Scientist: The target is a core-binding (CB) domain-containing protein from Rhodospirillales: MLKNFENWLLEQNYSASTSADYSGRIERLCRNEQFTLSHLVENITSILPQYETTGEKSSYGKRSHTSVRQALRHFKMFLASEKLA

The starting nanobody, numbered sequentially along its chain, is: QVQLVESGGGLVQAGDSLRVSCAGSGFTSSPSAMGWFRQAPGKEREFVASILFVGFTYYADSVRGRFTISRDNAESMMYLQMNSLKPEDTAVYYCAARTRFADGSRREENYDYWGQGTQVTVSS

Structure prediction before any mutation:
Amino acid sequence: MLKNFENWLLEQNYSASTSADYSGRIERLCRNEQFTLSHLVENITSILPQYETTGEKSSYGKRSHTSVRQALRHFKMFLASEKLA
Amino acid sequence: QVQLVESGGGLVQAGDSLRVSCAGSGFTSSPSAMGWFRQAPGKEREFVASILFVGFTYYADSVRGRFTISRDNAESMMYLQMNSLKPEDTAVYYCAARTRFADGSRREENYDYWGQGTQVTVSS
């Protein structure tokens, strides 16, 4: 699934490095927050706001300059535009 | 107009297997999610299983490991394989679908289209 997201980003004219970075941030988010990709997909509209600048997890990735909000926004757009969920 | 029609219900004995089917028609686009719900006499309708267009599946704890949901997007079909049936699985089984994007697949409000149901009766 994340490979399909990466390919979709390429089709939206993102660079290969940006596309791989967004895909990788989603994978690391699932690992670090200890939920599955299927759980993220099931709950995307409740999870994403937690990582927005006003959300309770807005500091995620800030120390390593690897925030996830843009990757999550694009992942939600991917799911919606392809009607995957 | 969208129609969902369940089939395959019946009377079986405890420990038996049964496969129920849902045939969809009238969709202008493939459902983003489909699901099975059931209602036993005197109880509220409850979630059984769901499947997303992307292929992820979700199960109620009471059926996990015994039931398997699947779908055939090309034929607009959904199936529920029910193994190791118990008397407490006795219910009317409903299929449901949505064509819009939404998160969540375990609640009735996640679905816009419903079938009329098929009776499954498991005798001891």

Colleague: Every structure and outcome here is a computed prediction, untested by experiment.

Scientist: Tell me what the binder swaps S32R, L52M and S105G do to affinity.

Colleague: They lower predicted affinity sharply, so the starting design stays as the parent, our best so far. Its S32 and L52 rest against target A85, and S105 hydrogen-bonds to target E42. Glycine removes the serine hydroxyl and arginine adds bulk, but the mutant has no reliable pose to show which matters.

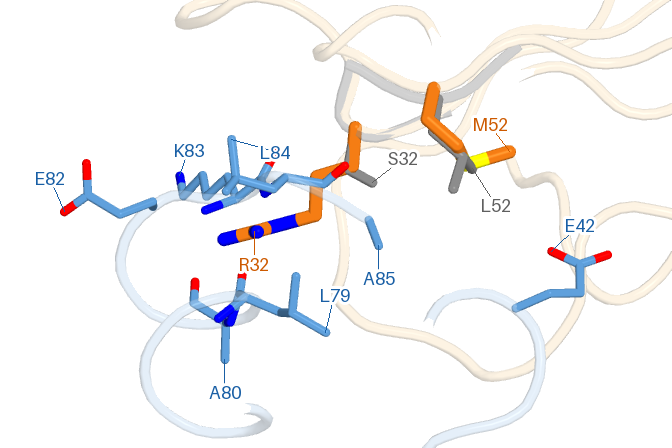
S32R and L52M overlaid on the parent's pose near target E42 and A85, with old side chains gray, new ones orange and target residues blue. Only one of the repeated predictions is pictured each time, with dashes for its possible hydrogen bonds; the text counts only contacts that most of the models share.

Scientist: Evaluate the effect of S32N, V54P and Y58D.

Colleague: Predicted affinity decreases greatly, and the binder's placement becomes uncertain. In the parent, V54 shares a backbone hydrogen bond with target L84, and Y58 lies against target S38 and E42. Proline may disturb that backbone pairing, while aspartate could repel the glutamate.

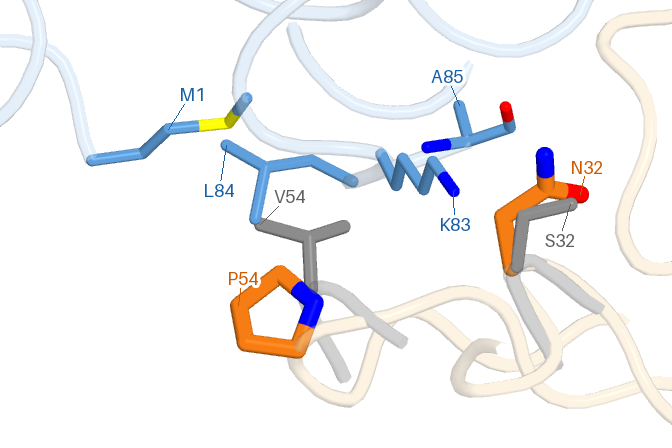
V54P and S32N on the parent's pose, near target M1, L84 and A85.

Scientist: Does the F56I, D103L, S105G mutant bind less well than the parent?

Colleague: Yes, far less well in the prediction, with no dependable pose. The parent's F56 covers a mostly hydrophobic target patch of M1, L37, S38 and V41, and its D103 hydrogen-bonds to target T45. Isoleucine offers less surface and leucine's side chain cannot hydrogen-bond, though any of the three swaps could be responsible.

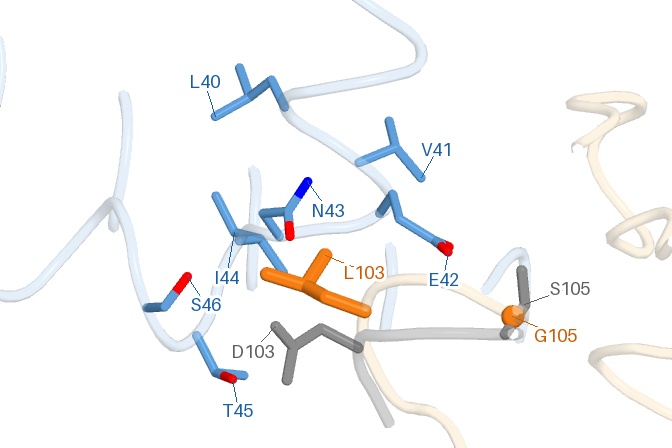
D103L and S105G on the parent's pose, near target E42, N43 and T45.

Scientist: What do F53I, Y58F and D103L do to affinity?

Colleague: They lower it steeply, as modelled. Gone are the binder's F53 ring against target L84, the Y58 hydroxyl that bonds to the backbone of target S38, and the D103 carboxylate. Without a trustworthy pose, those losses are hard to weigh.

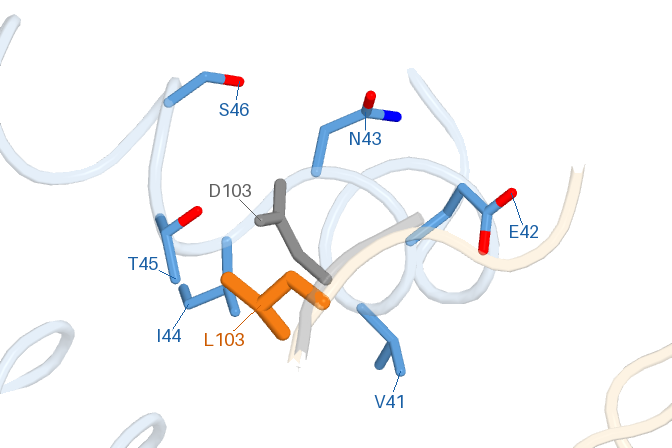
D103L on the parent's pose, beside target N43 to S46.

Scientist: Evaluate S32T, L52Y and Y58F.

Colleague: Predicted affinity increases, and this becomes the parent. Where L52 touched target A85, Y52 meets target V41 and hydrogen-bonds to E42, plausibly suiting a spot that is part greasy, part charged. F58 loses the bond to target S38 but adds contact with V41, and T32 leaves target A85 to graze A80.

The whole binder also shifts. Its V54 gives up target M1 and L84 for F78, and its F56 reaches target L79. No single swap can take the credit.

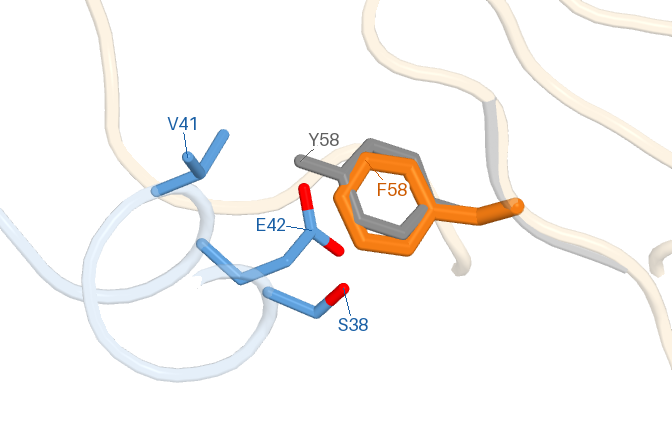
Y58F near target S38, V41 and E42, with the old binder laid onto the new pose.

Scientist: Does the G55I, G104K, S105H mutant bind less well than this parent?

Colleague: Yes, it is predicted to bind much less well, and cannot be placed reliably. Binder G104 and S105 both hydrogen-bond to target E42, while G55 just brushes target M1. Large side chains may crowd these close approaches or forbid backbone shapes that glycine allows.

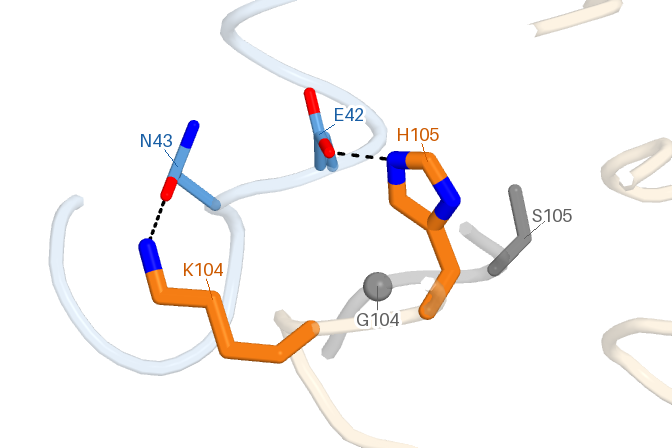
S105H and G104K beside target E42 and N43.

Scientist: Tell me what F53R and F58T do.

Colleague: They lower computed affinity greatly. F53 lay along target S81, E82 and K83; R53 keeps to S81, hydrogen-bonding to it and to the A80 backbone. T58 only skims target S38 and E42 and loses V41. The new bonds apparently fail to repay the lost aromatic packing.

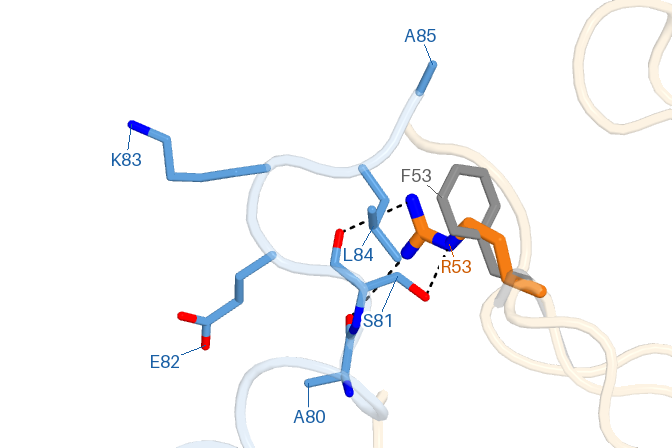
F53R beside target A80 to A85.

Scientist: Evaluate the effect of F53Q and F101L.

Colleague: Modelled affinity increases, and both swaps carry forward. Q53 trades the ring's packing for a hydrogen bond to target S81. L101 keeps target I44, K76 and L79, exchanging A80 for T45, and binder D103 gains a bond to target S46. The smaller leucine may let CDR3 settle better, though glutamine could contribute too.

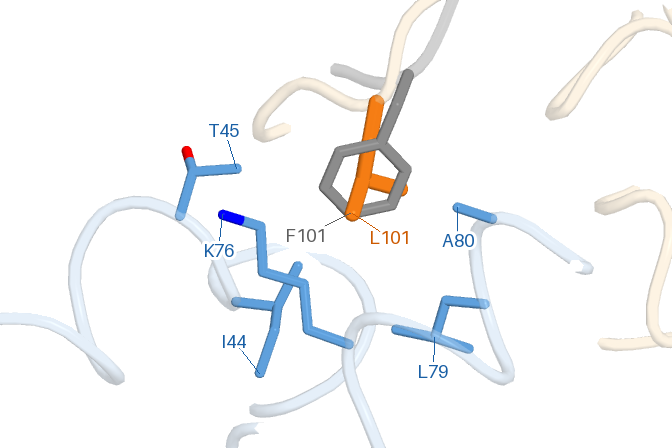
F101L among target I44, T45, K76, L79 and A80.

Scientist: Does the T99V, L101F mutant bind less well?

Colleague: No, about as well by prediction, so the parent stays. Neither residue at binder position 99 makes a steady target contact. F101 keeps leucine's partners and adds target A80, suggesting that this site accepts either hydrophobic side chain.

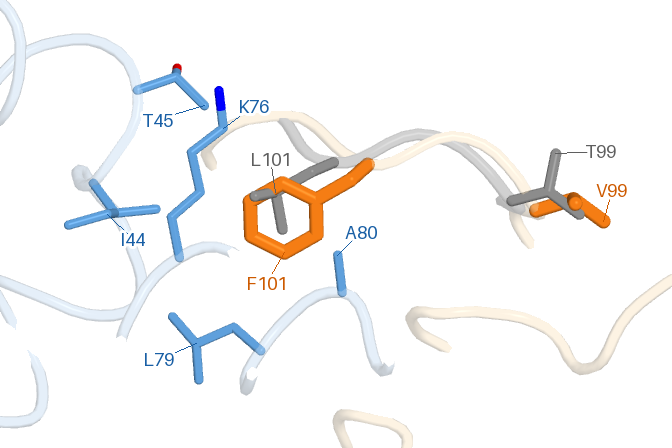
L101F and T99V, with target I44, T45, K76, L79 and A80.

Scientist: What do Y52L, L101F and D103L do to affinity?

Colleague: They lower the predicted affinity drastically, leaving no convincing pose. The parent's D103 hydrogen-bonds to the backbone of target I44, T45 and S46, and to both hydroxyls there. Leucine cannot reproduce that network, nor Y52's bond to target E42. Since L101F seemed tolerated before, suspicion falls on the other two swaps.

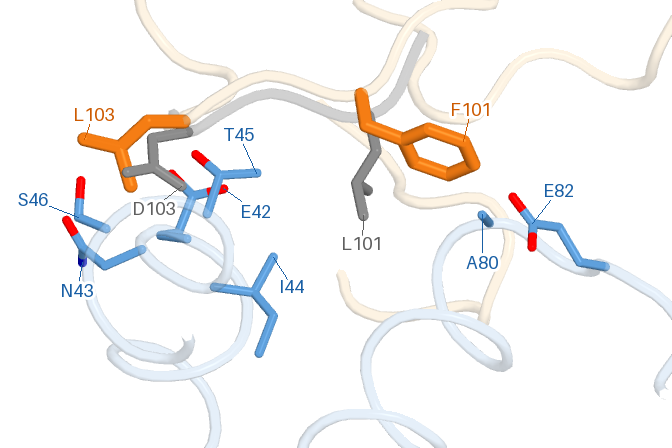
D103L and L101F on the parent's pose, near target I44, T45, S46 and A80.

Scientist: Evaluate Q53F, T99V and A102S.

Colleague: Affinity is predicted to increase, making this the new parent. F53 rests on target S81 in place of glutamine's hydrogen bond, V99 has no lasting target contact, and S102 grazes target T45 as alanine did. Those contacts hardly explain the gain. It may be indirect, since binder F56, F58 and L101 pick up target F75, V41 and A80, respectively.

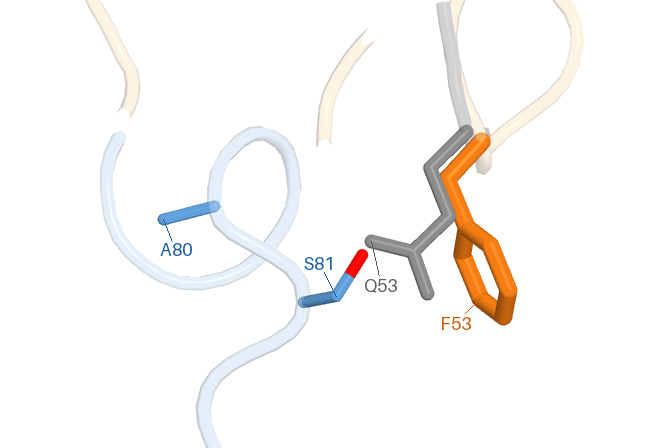
Q53F beside target A80 and S81.

Scientist: Does the F56L, L101K mutant bind less well than that?

Colleague: Yes, far less well in the model, and its position is unresolved. The parent's F56 nestles among target M1, L37, V41, F75 and L79, which leucine may cover poorly. Lysine at binder position 101 would bring a charge against hydrophobic target I44 and L79, close to the positive K76.

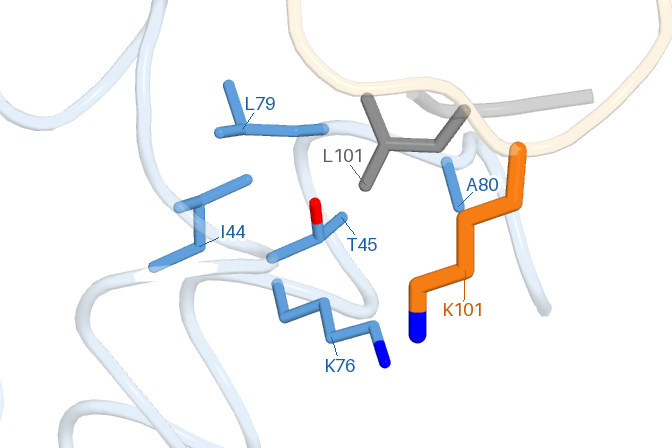
L101K on the parent's pose, near target I44, K76 and L79.

Scientist: Tell me what F58L, G104S and S105N do.

Colleague: They lower expected affinity severely, and no clear pose emerges. All three parent residues meet target E42, F58 by packing and the others by hydrogen bonds. Removing the ring while enlarging both small loop residues probably spoils that fit.

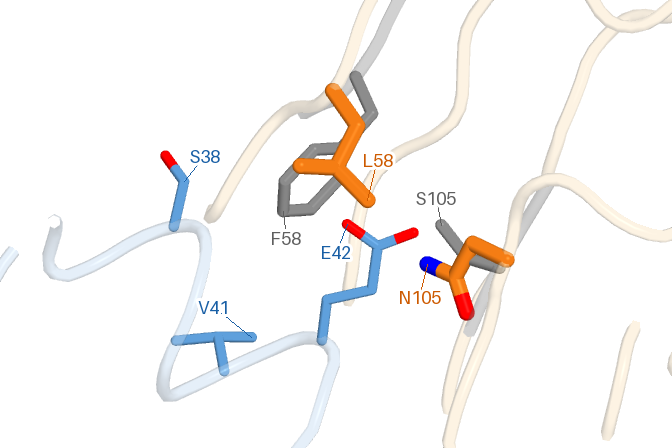
F58L and S105N near target S38, V41 and E42.

Scientist: Evaluate the effect of T32Y, L101S and D103K.

Colleague: Computed affinity decreases greatly. With the pose uncertain, I can only infer why. Tyrosine may be too large where T32 meets target A80, and serine would leave target I44 and L79 poorly covered. Lysine reverses the charge facing the hydrogen-bond donors of target I44 to S46.

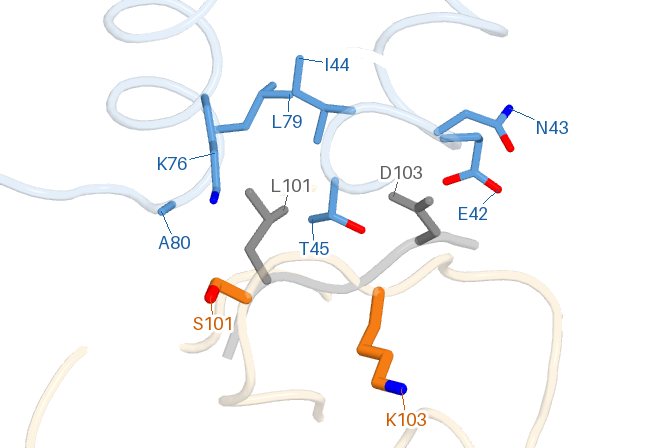
D103K and L101S on the parent's pose, near target I44, T45 and L79.

Scientist: Does the G55Y, F56W, S102D mutant bind less well?

Colleague: Yes, predicted binding is far weaker, with no settled placement. Two bulky rings may overfill the area around target M1, where G55 and F56 sat. S102D also puts a second negative charge beside binder D103, so size need not be the whole cause.

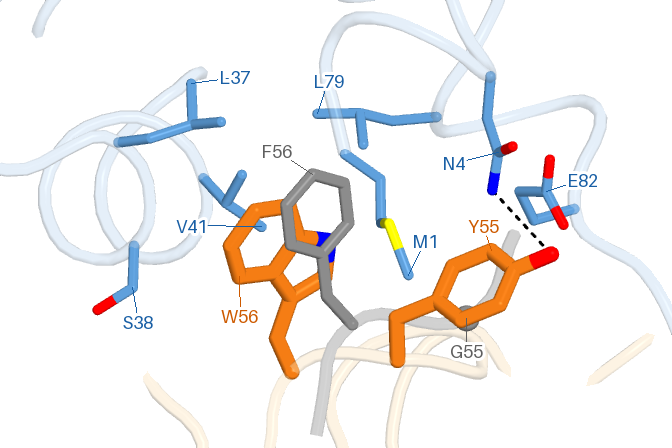
F56W and G55Y near target M1, L37, V41 and L79.

Scientist: What do Y52H and D103L do to affinity?

Colleague: They lower it heavily in the prediction, again without a credible pose. Histidine may not reach target E42 as tyrosine does, and leucine forfeits aspartate's hydrogen bonds. Every mutant replacing binder D103 fares badly, although none changes it alone.

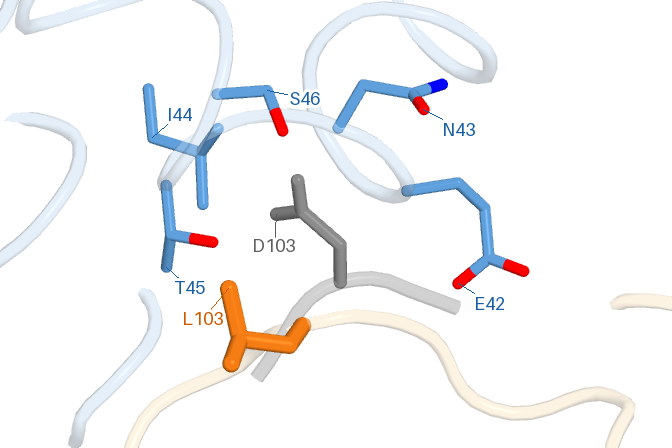
D103L on the parent's pose, beside target E42 to S46.

Scientist: Which design comes out best overall?

Colleague: The parent carrying S32T, L52Y, Y58F, T99V, F101L and A102S, with F53 restored. It has a confidently modelled interface and is predicted to bind far better than the start: QVQLVESGGGLVQAGDSLRVSCAGSGFTSSPTAMGWFRQAPGKEREFVASIYFVGFTFYADSVRGRFTISRDNAESMMYLQMNSLKPEDTAVYYCAARVRLSDGSRREENYDYWGQGTQVTVSS

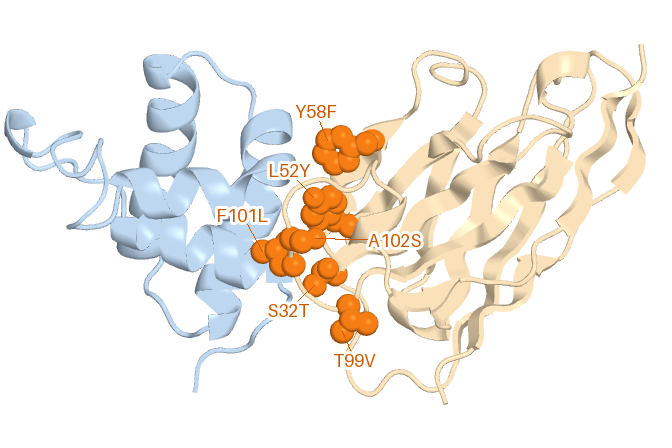
The whole final complex, with the target pale blue, the binder pale orange and side chains that differ from the start as orange spheres.

Scientist: So what does this target want from a binder?

Colleague: The predictions favor hydrophobic packing beside two polar anchors. For packing, they favor binder F56 on the patch around target L37, V41, F75 and L79, with V54 and F58 alongside, and leucine or phenylalanine at 101 against target I44 and L79. One anchor is target E42, held by binder Y52, G104 and S105. The other is the target's I44 to S46 stretch, held by binder D103. Binder position 53 seems more flexible, as phenylalanine and glutamine each appear in an improved design.

Because the swaps come in groups, individual roles remain inferences. Still, the predictions argue against replacing the binder's D103, shrinking its rings at 52 or 58, resizing F56, making 101 polar or charged, or adding bulk at G55, G104 and S105.